# Shaping a nanobody against phosphoribosylpyrophosphate synthetase

The target, from an Acidimicrobiia bacterium and possibly a single domain of the enzyme: MTDGSEMETLSAAVARLQAVGYTGNWYAGDDGDLVCEACGAHFEVTTMHVDETVRFEGMSDPADESILYALSTDDGHKGLYSTTFGAEMPAGDVAVIRAIRVNQQ

The starting nanobody: QVQLVESGGGLVQAGGSLRLSCAASGFTVSSYRMYWYRQAPGKEREWVAAISVYGSKTEYADSVKGRFTISRDNAKNTVYLQMNSLKPEDTAVYYCYVQIFLHYWGQGTQVTVSA

The predicted pose of the binder on its target:
Amino acid sequence: MTDGSEMETLSAAVARLQAVGYTGNWYAGDDGDLVCEACGAHFEVTTMHVDETVRFEGMSDPADESILYALSTDDGHKGLYSTTFGAEMPAGDVAVIRAIRVNQQ
Amino acid sequence: QVQLVESGGGLVQAGGSLRLSCAASGFTVSSYRMYWYRQAPGKEREWVAAISVYGSKTEYADSVKGRFTISRDNAKNTVYLQMNSLKPEDTAVYYCYVQIFLHYWGQGTQVTVSA
Repeated sequence: MTDGSEMETLSAAVARLQAVGYTGNWYAGDDGDLVCEACGAHFEVTTMHVDETVRFEGMSDPADESILYALSTDDGHKGLYSTTFGAEMPAGDVAVIRAIRVNQQ
Repeated sequence: QVQLVESGGGLVQAGGSLRLSCAASGFTVSSYRMYWYRQAPGKEREWVAAISVYGSKTEYADSVKGRFTISRDNAKNTVYLQMNSLKPEDTAVYYCYVQIFLHYWGQGTQVTVSA
């Protein structure tokens, strides 16, 4: 396996991670936290574990690069956050990505 | 199946207004954070506006703040972008976007602003 981004699609990575318990669909909130789509719960990124990072390139447009994070909390919540990159991004997504990258150092 | 269909684009003179619509199917727009993006020829796609899951907060790129308004009509399952005081630099294909594990984009609607 060369890496998850060359042979693994986003949909395959999502299915694989859901099968091992990462079933939350999380999005960046207005304050730079992650928000659970199903219940509205807010998670502070600085308290989370980044269990896996998978990067993807678009098939037809190099600017379609995206990233998927599998994250968990100490109390057992597991979920997925993904985003795309571009010339500008919402402030919440910028804050979350920055916090994740600090966490990974 | 998640689908997003944009409409309302066209040719408009500088200083004019347009309202874009994004008709959604396969999901409920009030349950997800919804976005507008745009892409001019030869440029990177850029974020324009977002509306929160519970509908109370909107966010805008600096280049459109004060001129564009994102809103939604939950009864019609539709997201709108009201564009006022249009400038030639607003010329682009405008895309509706949502992330539900996967990234879903509409096919886009062309907006052309003439001097």

The site on the target centers on strands carrying Asn25, Tyr27 and Ser82. Around them lie a largely nonpolar helical patch at Leu10 and Val14, a loop through Glu88 and Pro90, and the acidic Asp30, Glu37 and Asp93.

All structures and outcomes here are computed, reflecting the quality of a modelled interface with no experiment behind them. Numbering is sequential along each chain, not by an antibody scheme. Substitutions are always in the binder, and each mutant is compared with the template, the best design so far.

## The CDR loops at the site

What does Y32R do in CDR1, where Tyr32 rests against target Glu37 and hydrogen-bonds to it?

The mutant outperforms the starting design in silico and becomes the template. Arg32 still lies against target Glu37 and now forms a salt bridge, so charge pairing probably explains the gain.

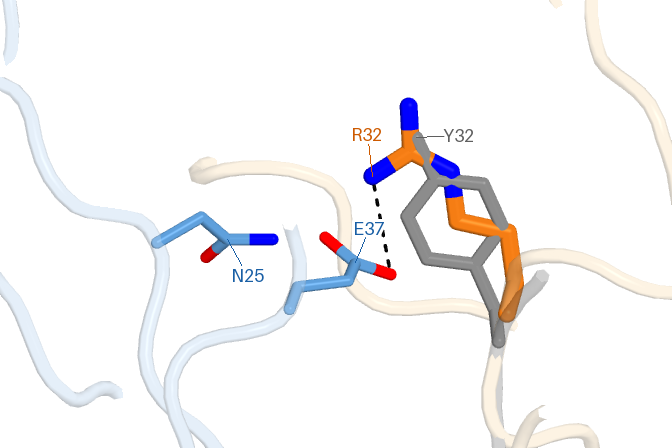
Y32R beside target Asn25 and Glu37, with the old side chain gray, the new one orange and target residues blue. Each close-up shows one of several predicted models, with close polar atoms joined by dashes; the text counts only contacts that most of the models share.

In CDR3, Leu102 sits against target Leu10 and Ser11. How does L102D fare?

It is predicted to be harmful and is dropped. Asp102 hydrogen-bonds to target Ser11 but leaves Leu10, and contacts shift elsewhere. A carboxylate is likely a poor cover for this nonpolar surface.

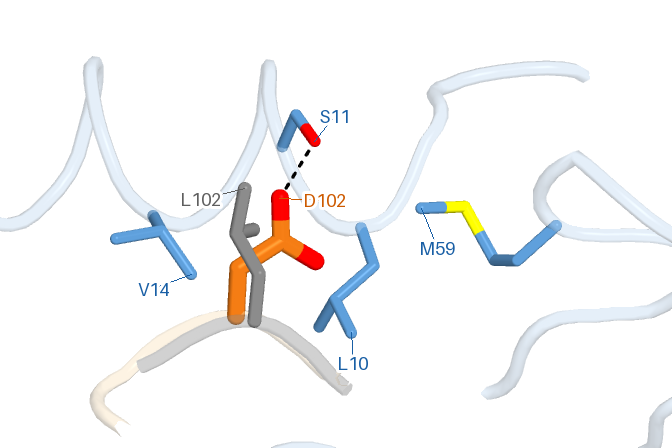
L102D near target Leu10, Ser11 and Val14.

What follows from S31R/Y35W/Y54M? Binder Ser31 grazes target Glu37, binder Tyr35 leans on target Pro90, and Tyr54 in CDR2 has no lasting partner.

The mutant underperforms badly in silico, and the template stays. No reliable binding arrangement emerges. Tryptophan might crowd target Pro90, but the substitutions cannot be judged separately.

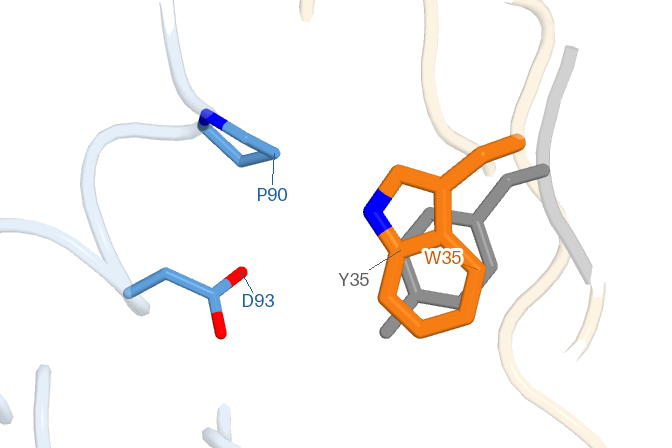
Y35W near target Pro90 and Asp93.

Phe101 in CDR3 nestles among target Val14, Thr23, Gly24, Asn25 and Leu80. What does the added hydroxyl of F101Y do?

The substitution is predicted to be harmful, so phenylalanine remains. Tyr101 adds hydrogen bonds, including one to the backbone of target Thr23, but loses target Leu80. Nonpolar fit seems to matter more here than extra polar bonds.

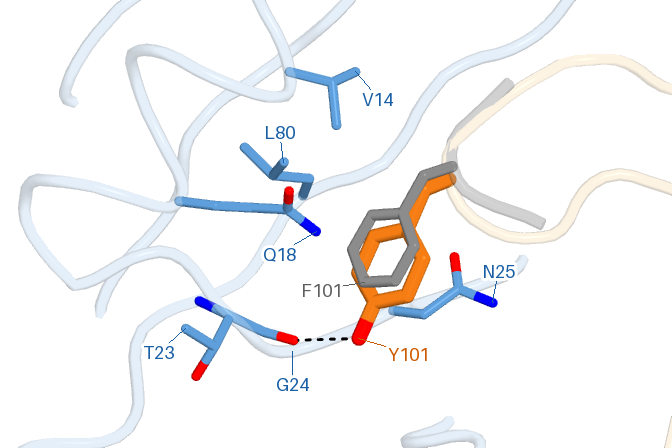
F101Y among target Val14, Thr23, Asn25 and Leu80.

## The target's strands and acidic rim

How does Y35L/V53T/E59N compare? Binder Tyr35 meets target Pro90, and Val53 in CDR2 meets target Tyr27. Binder Glu59 contacts target Pro90 and the Ala91 backbone, close to the negative Asp30.

This combination outperforms the template in silico and replaces it. Leu35 only brushes target Pro90, Thr53 keeps target Tyr27, and Asn59 hydrogen-bonds to target Asp30. Binder Arg33 moves its salt bridge from target Asp30 to Asp93. Relief of charge repulsion is a plausible contributor, though no substitution is tested alone.

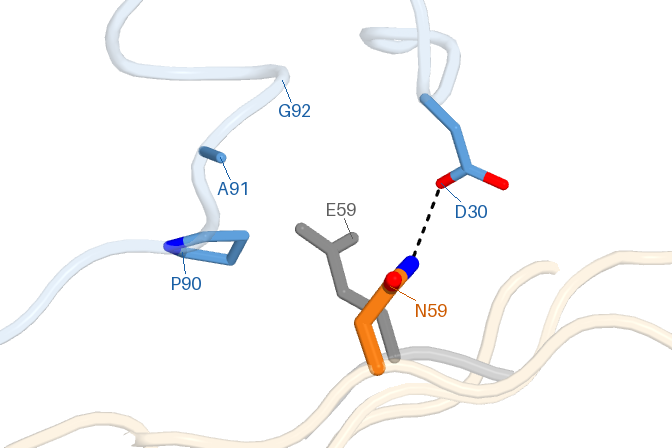
E59N near target Asp30, Pro90 and Ala91.

With binder Thr53 against target Tyr27, what is the effect of T53L?

It is predicted to be very harmful and is discarded. The binder can no longer be placed with confidence, perhaps because leucine is too long for the space.

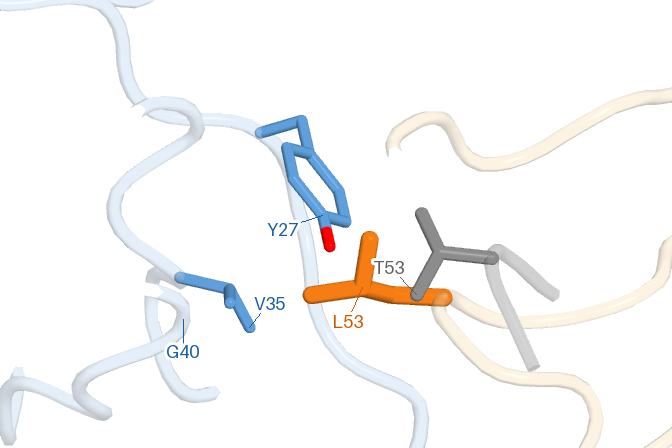
T53L near target Tyr27, Val35 and Gly40.

Tyr97 in CDR3 makes only glancing contact with target Thr84. What happens with Y97L?

The mutant underperforms in silico and is set aside. Leu97 finds no steady partner. Some hydrogen bonds appear elsewhere, but binder Gln99 loses its bond to target Asn25, and binder His103 loses target Leu10 and its bond to Ser82. The tyrosine may help position CDR3.

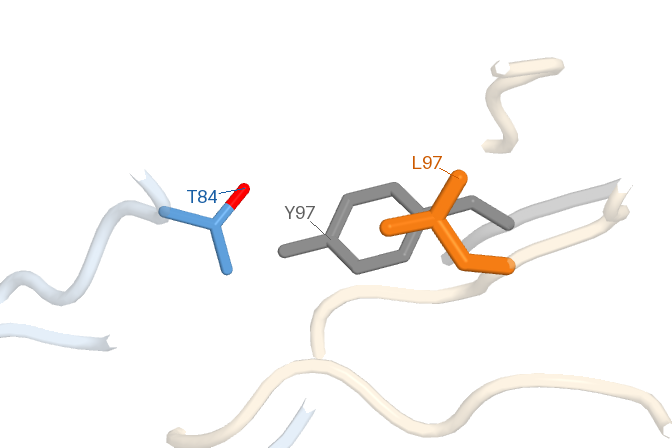
Y97L beside target Thr84.

What about R33L/K57N/Y97K? Binder Arg33 lies on target Tyr27 and pairs with Asp93, binder Lys57 pairs with target Asp30, and binder Tyr97 skims target Thr84.

The set is predicted to be harmless but brings no gain, so the template stands. The binder docks differently: Leu33 touches target Tyr27 and Glu37, Asn57 hydrogen-bonds to the backbone of target Ala38, and Lys97 has no stable contact. The new arrangement may offset the lost salt bridges.

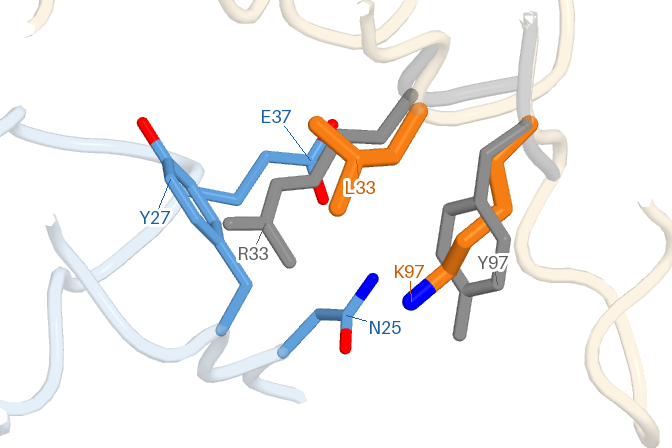
R33L/Y97K near target Asn25, Tyr27 and Glu37, with the template superimposed on the mutant's pose.

How does T53Y, which puts a ring where binder Thr53 meets target Tyr27, turn out?

It underperforms by a wide margin in silico, and threonine stays. The model finds no convincing complex. As with leucine, excess bulk is the likely cause.

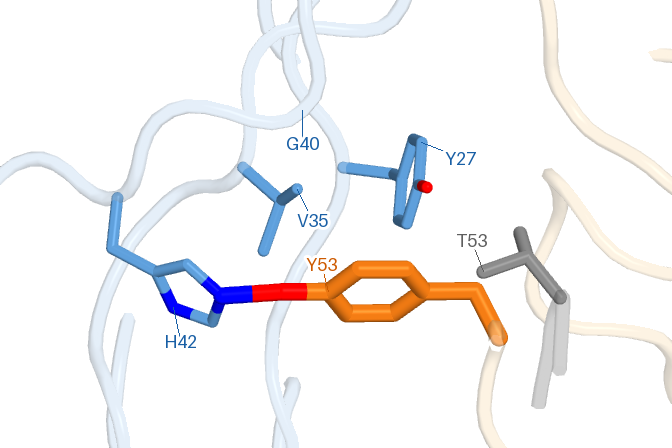
T53Y near target Tyr27, Val35 and His42.

What comes of R33G, at the binder arginine that spans target Tyr27 and Asp93?

Glycine is predicted to be severely harmful and is not kept. The docking becomes uncertain, plausibly because packing and charge pairing vanish together. The earlier leucine mutant at least retained contact with target Tyr27.

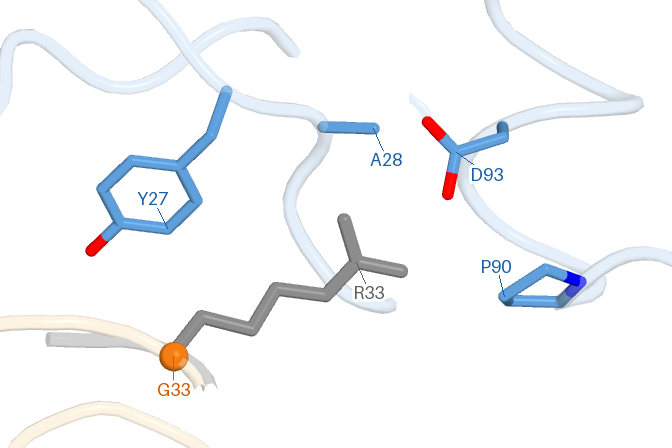
R33G near target Tyr27, Pro90 and Asp93.

## CDR3 and its surroundings

Binder Leu102 now touches target Leu10, Ser11 and Val14. Where does L102Y lead?

The mutant falls far behind, underperforming in silico, and leucine is retained. No dependable complex forms in the model, suggesting that the larger, more polar ring fits this helix poorly.

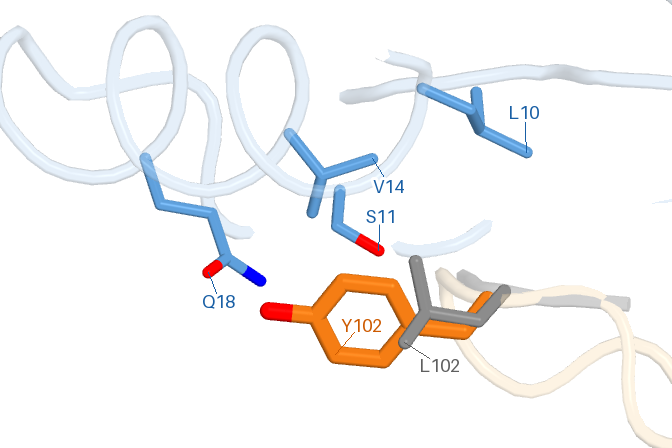
L102Y near target Leu10, Val14 and Gln18.

What does T53F/Q99V/L102K bring? Binder Thr53 contacts target Tyr27, binder Gln99 hydrogen-bonds to target Asn25, and binder Leu102 covers the helical patch.

Together they are predicted to be highly harmful and are dropped. The binder's position is unresolved. Crowding, a lost hydrogen bond and charge on a nonpolar surface could each contribute.

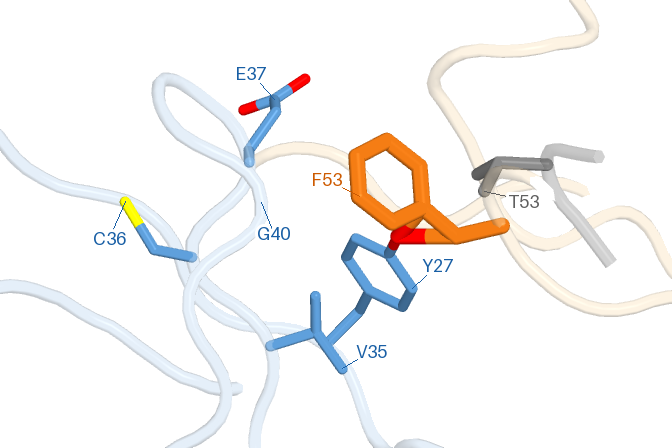
T53F near target Tyr27, Val35 and Glu37.

Binder Leu35 lightly touches target Pro90, while binder Phe101 and Leu102 share target Val14. How does L35I/F101H/L102Q perform?

It greatly underperforms in silico, leaving the template unchanged. There is no trustworthy structure to inspect. Making both CDR3 residues polar may undo their nonpolar packing, although a role for L35I cannot be excluded.

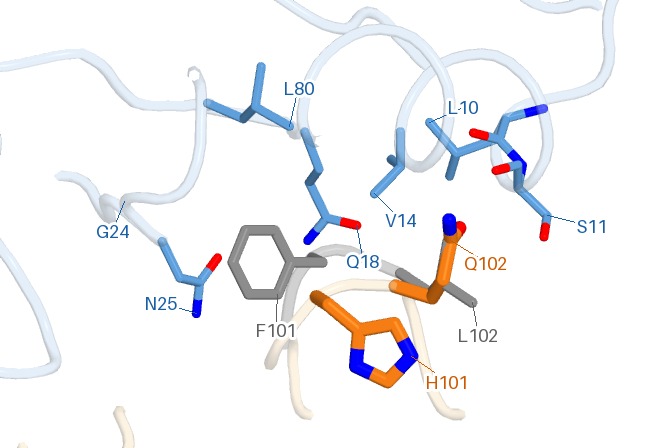
F101H/L102Q near target Leu10, Val14 and Leu80.

What is the result of R32Y/L102G/H103R? Binder Arg32 pairs with target Glu37, and binder Leu102 lies on the helix. Binder His103 fits against target Leu10, Ser82, Thr83 and Thr84, hydrogen-bonding to the serine.

This mutant is predicted to be very harmful to binding and is rejected. It gives no credible docking. Losing a salt bridge, removing the leucine and lengthening a closely packed side chain are all possible causes.

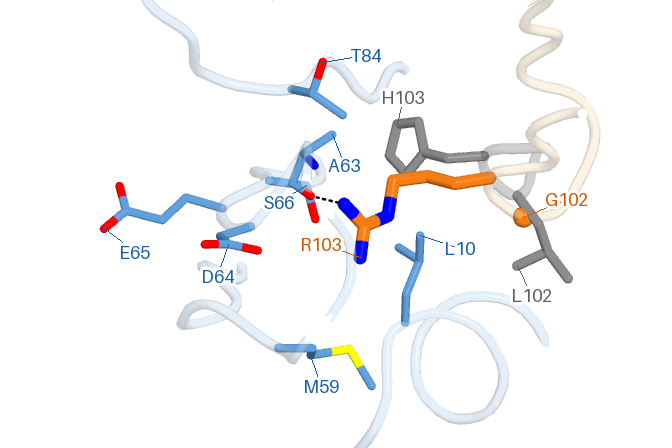
L102G/H103R near target Leu10, Asp64 and Thr84.

And H103W alone, where binder His103 sits between target Leu10 and the Ser82 strand?

It underperforms sharply in silico, so histidine stays. The model cannot settle on a complex. Tryptophan is probably too large and may not reproduce the bond to target Ser82.

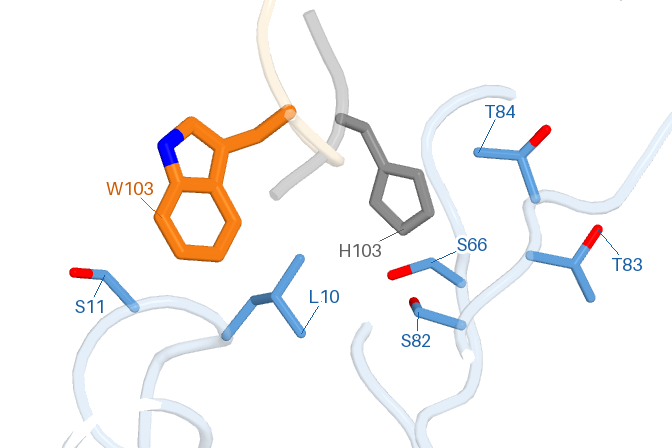
H103W near target Leu10, Ser82 and Thr84.

Ile100 in CDR3 just reaches target Asn25. What does I100H change?

The substitution is predicted to be helpful and joins the template. His100 rests against target Glu37 and hydrogen-bonds to it, while binder Arg32 gives up its salt bridge there. Binder Phe101 gains contact with target Gln18 and a backbone hydrogen bond to Ser82. A polar side chain appears to suit this acidic neighborhood better.

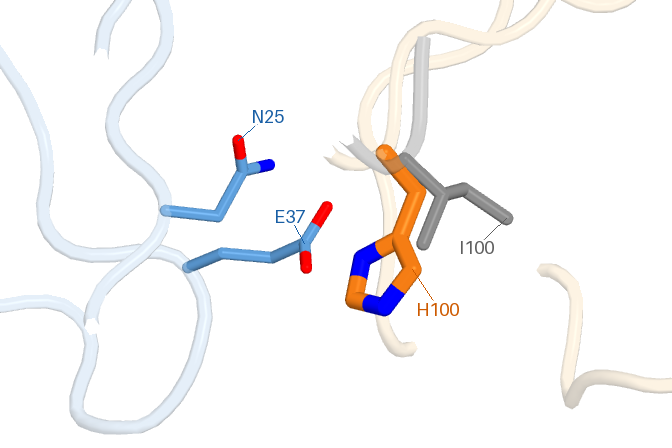
I100H beside target Asn25 and Glu37.

## The whole interface

The best design carries Y32R/Y35L/V53T/E59N/I100H and far outperforms the start in silico, with a confidently predicted interface: QVQLVESGGGLVQAGGSLRLSCAASGFTVSSRRMLWYRQAPGKEREWVAAISTYGSKTNYADSVKGRFTISRDNAKNTVYLQMNSLKPEDTAVYYCYVQHFLHYWGQGTQVTVSA

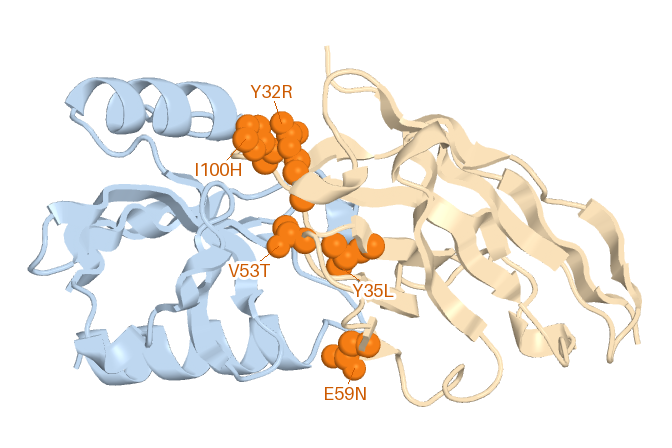
The final complex, with the target pale blue, the binder pale orange and side chains that differ from the start as orange spheres.

The predictions favor an interface anchored by CDR3: phenylalanine at binder position 101 between target Val14 and Leu80, leucine at 102 on the helix, and histidine at 103 against the strand. Binder Gln99 and His100 supply hydrogen bonds, and Tyr97 may support the loop. In the binder's framework, Arg45 and Trp47 hold the target's Ala87 to Pro90 loop, though neither is varied.

Along the acidic rim, the models prefer positive or neutral polar side chains at binder positions 32, 33, 57 and 59, with a small residue at 53 beside target Tyr27. They argue against bulk at binder positions 53 and 103, glycine at 33, and polar or charged replacements at 101 and 102.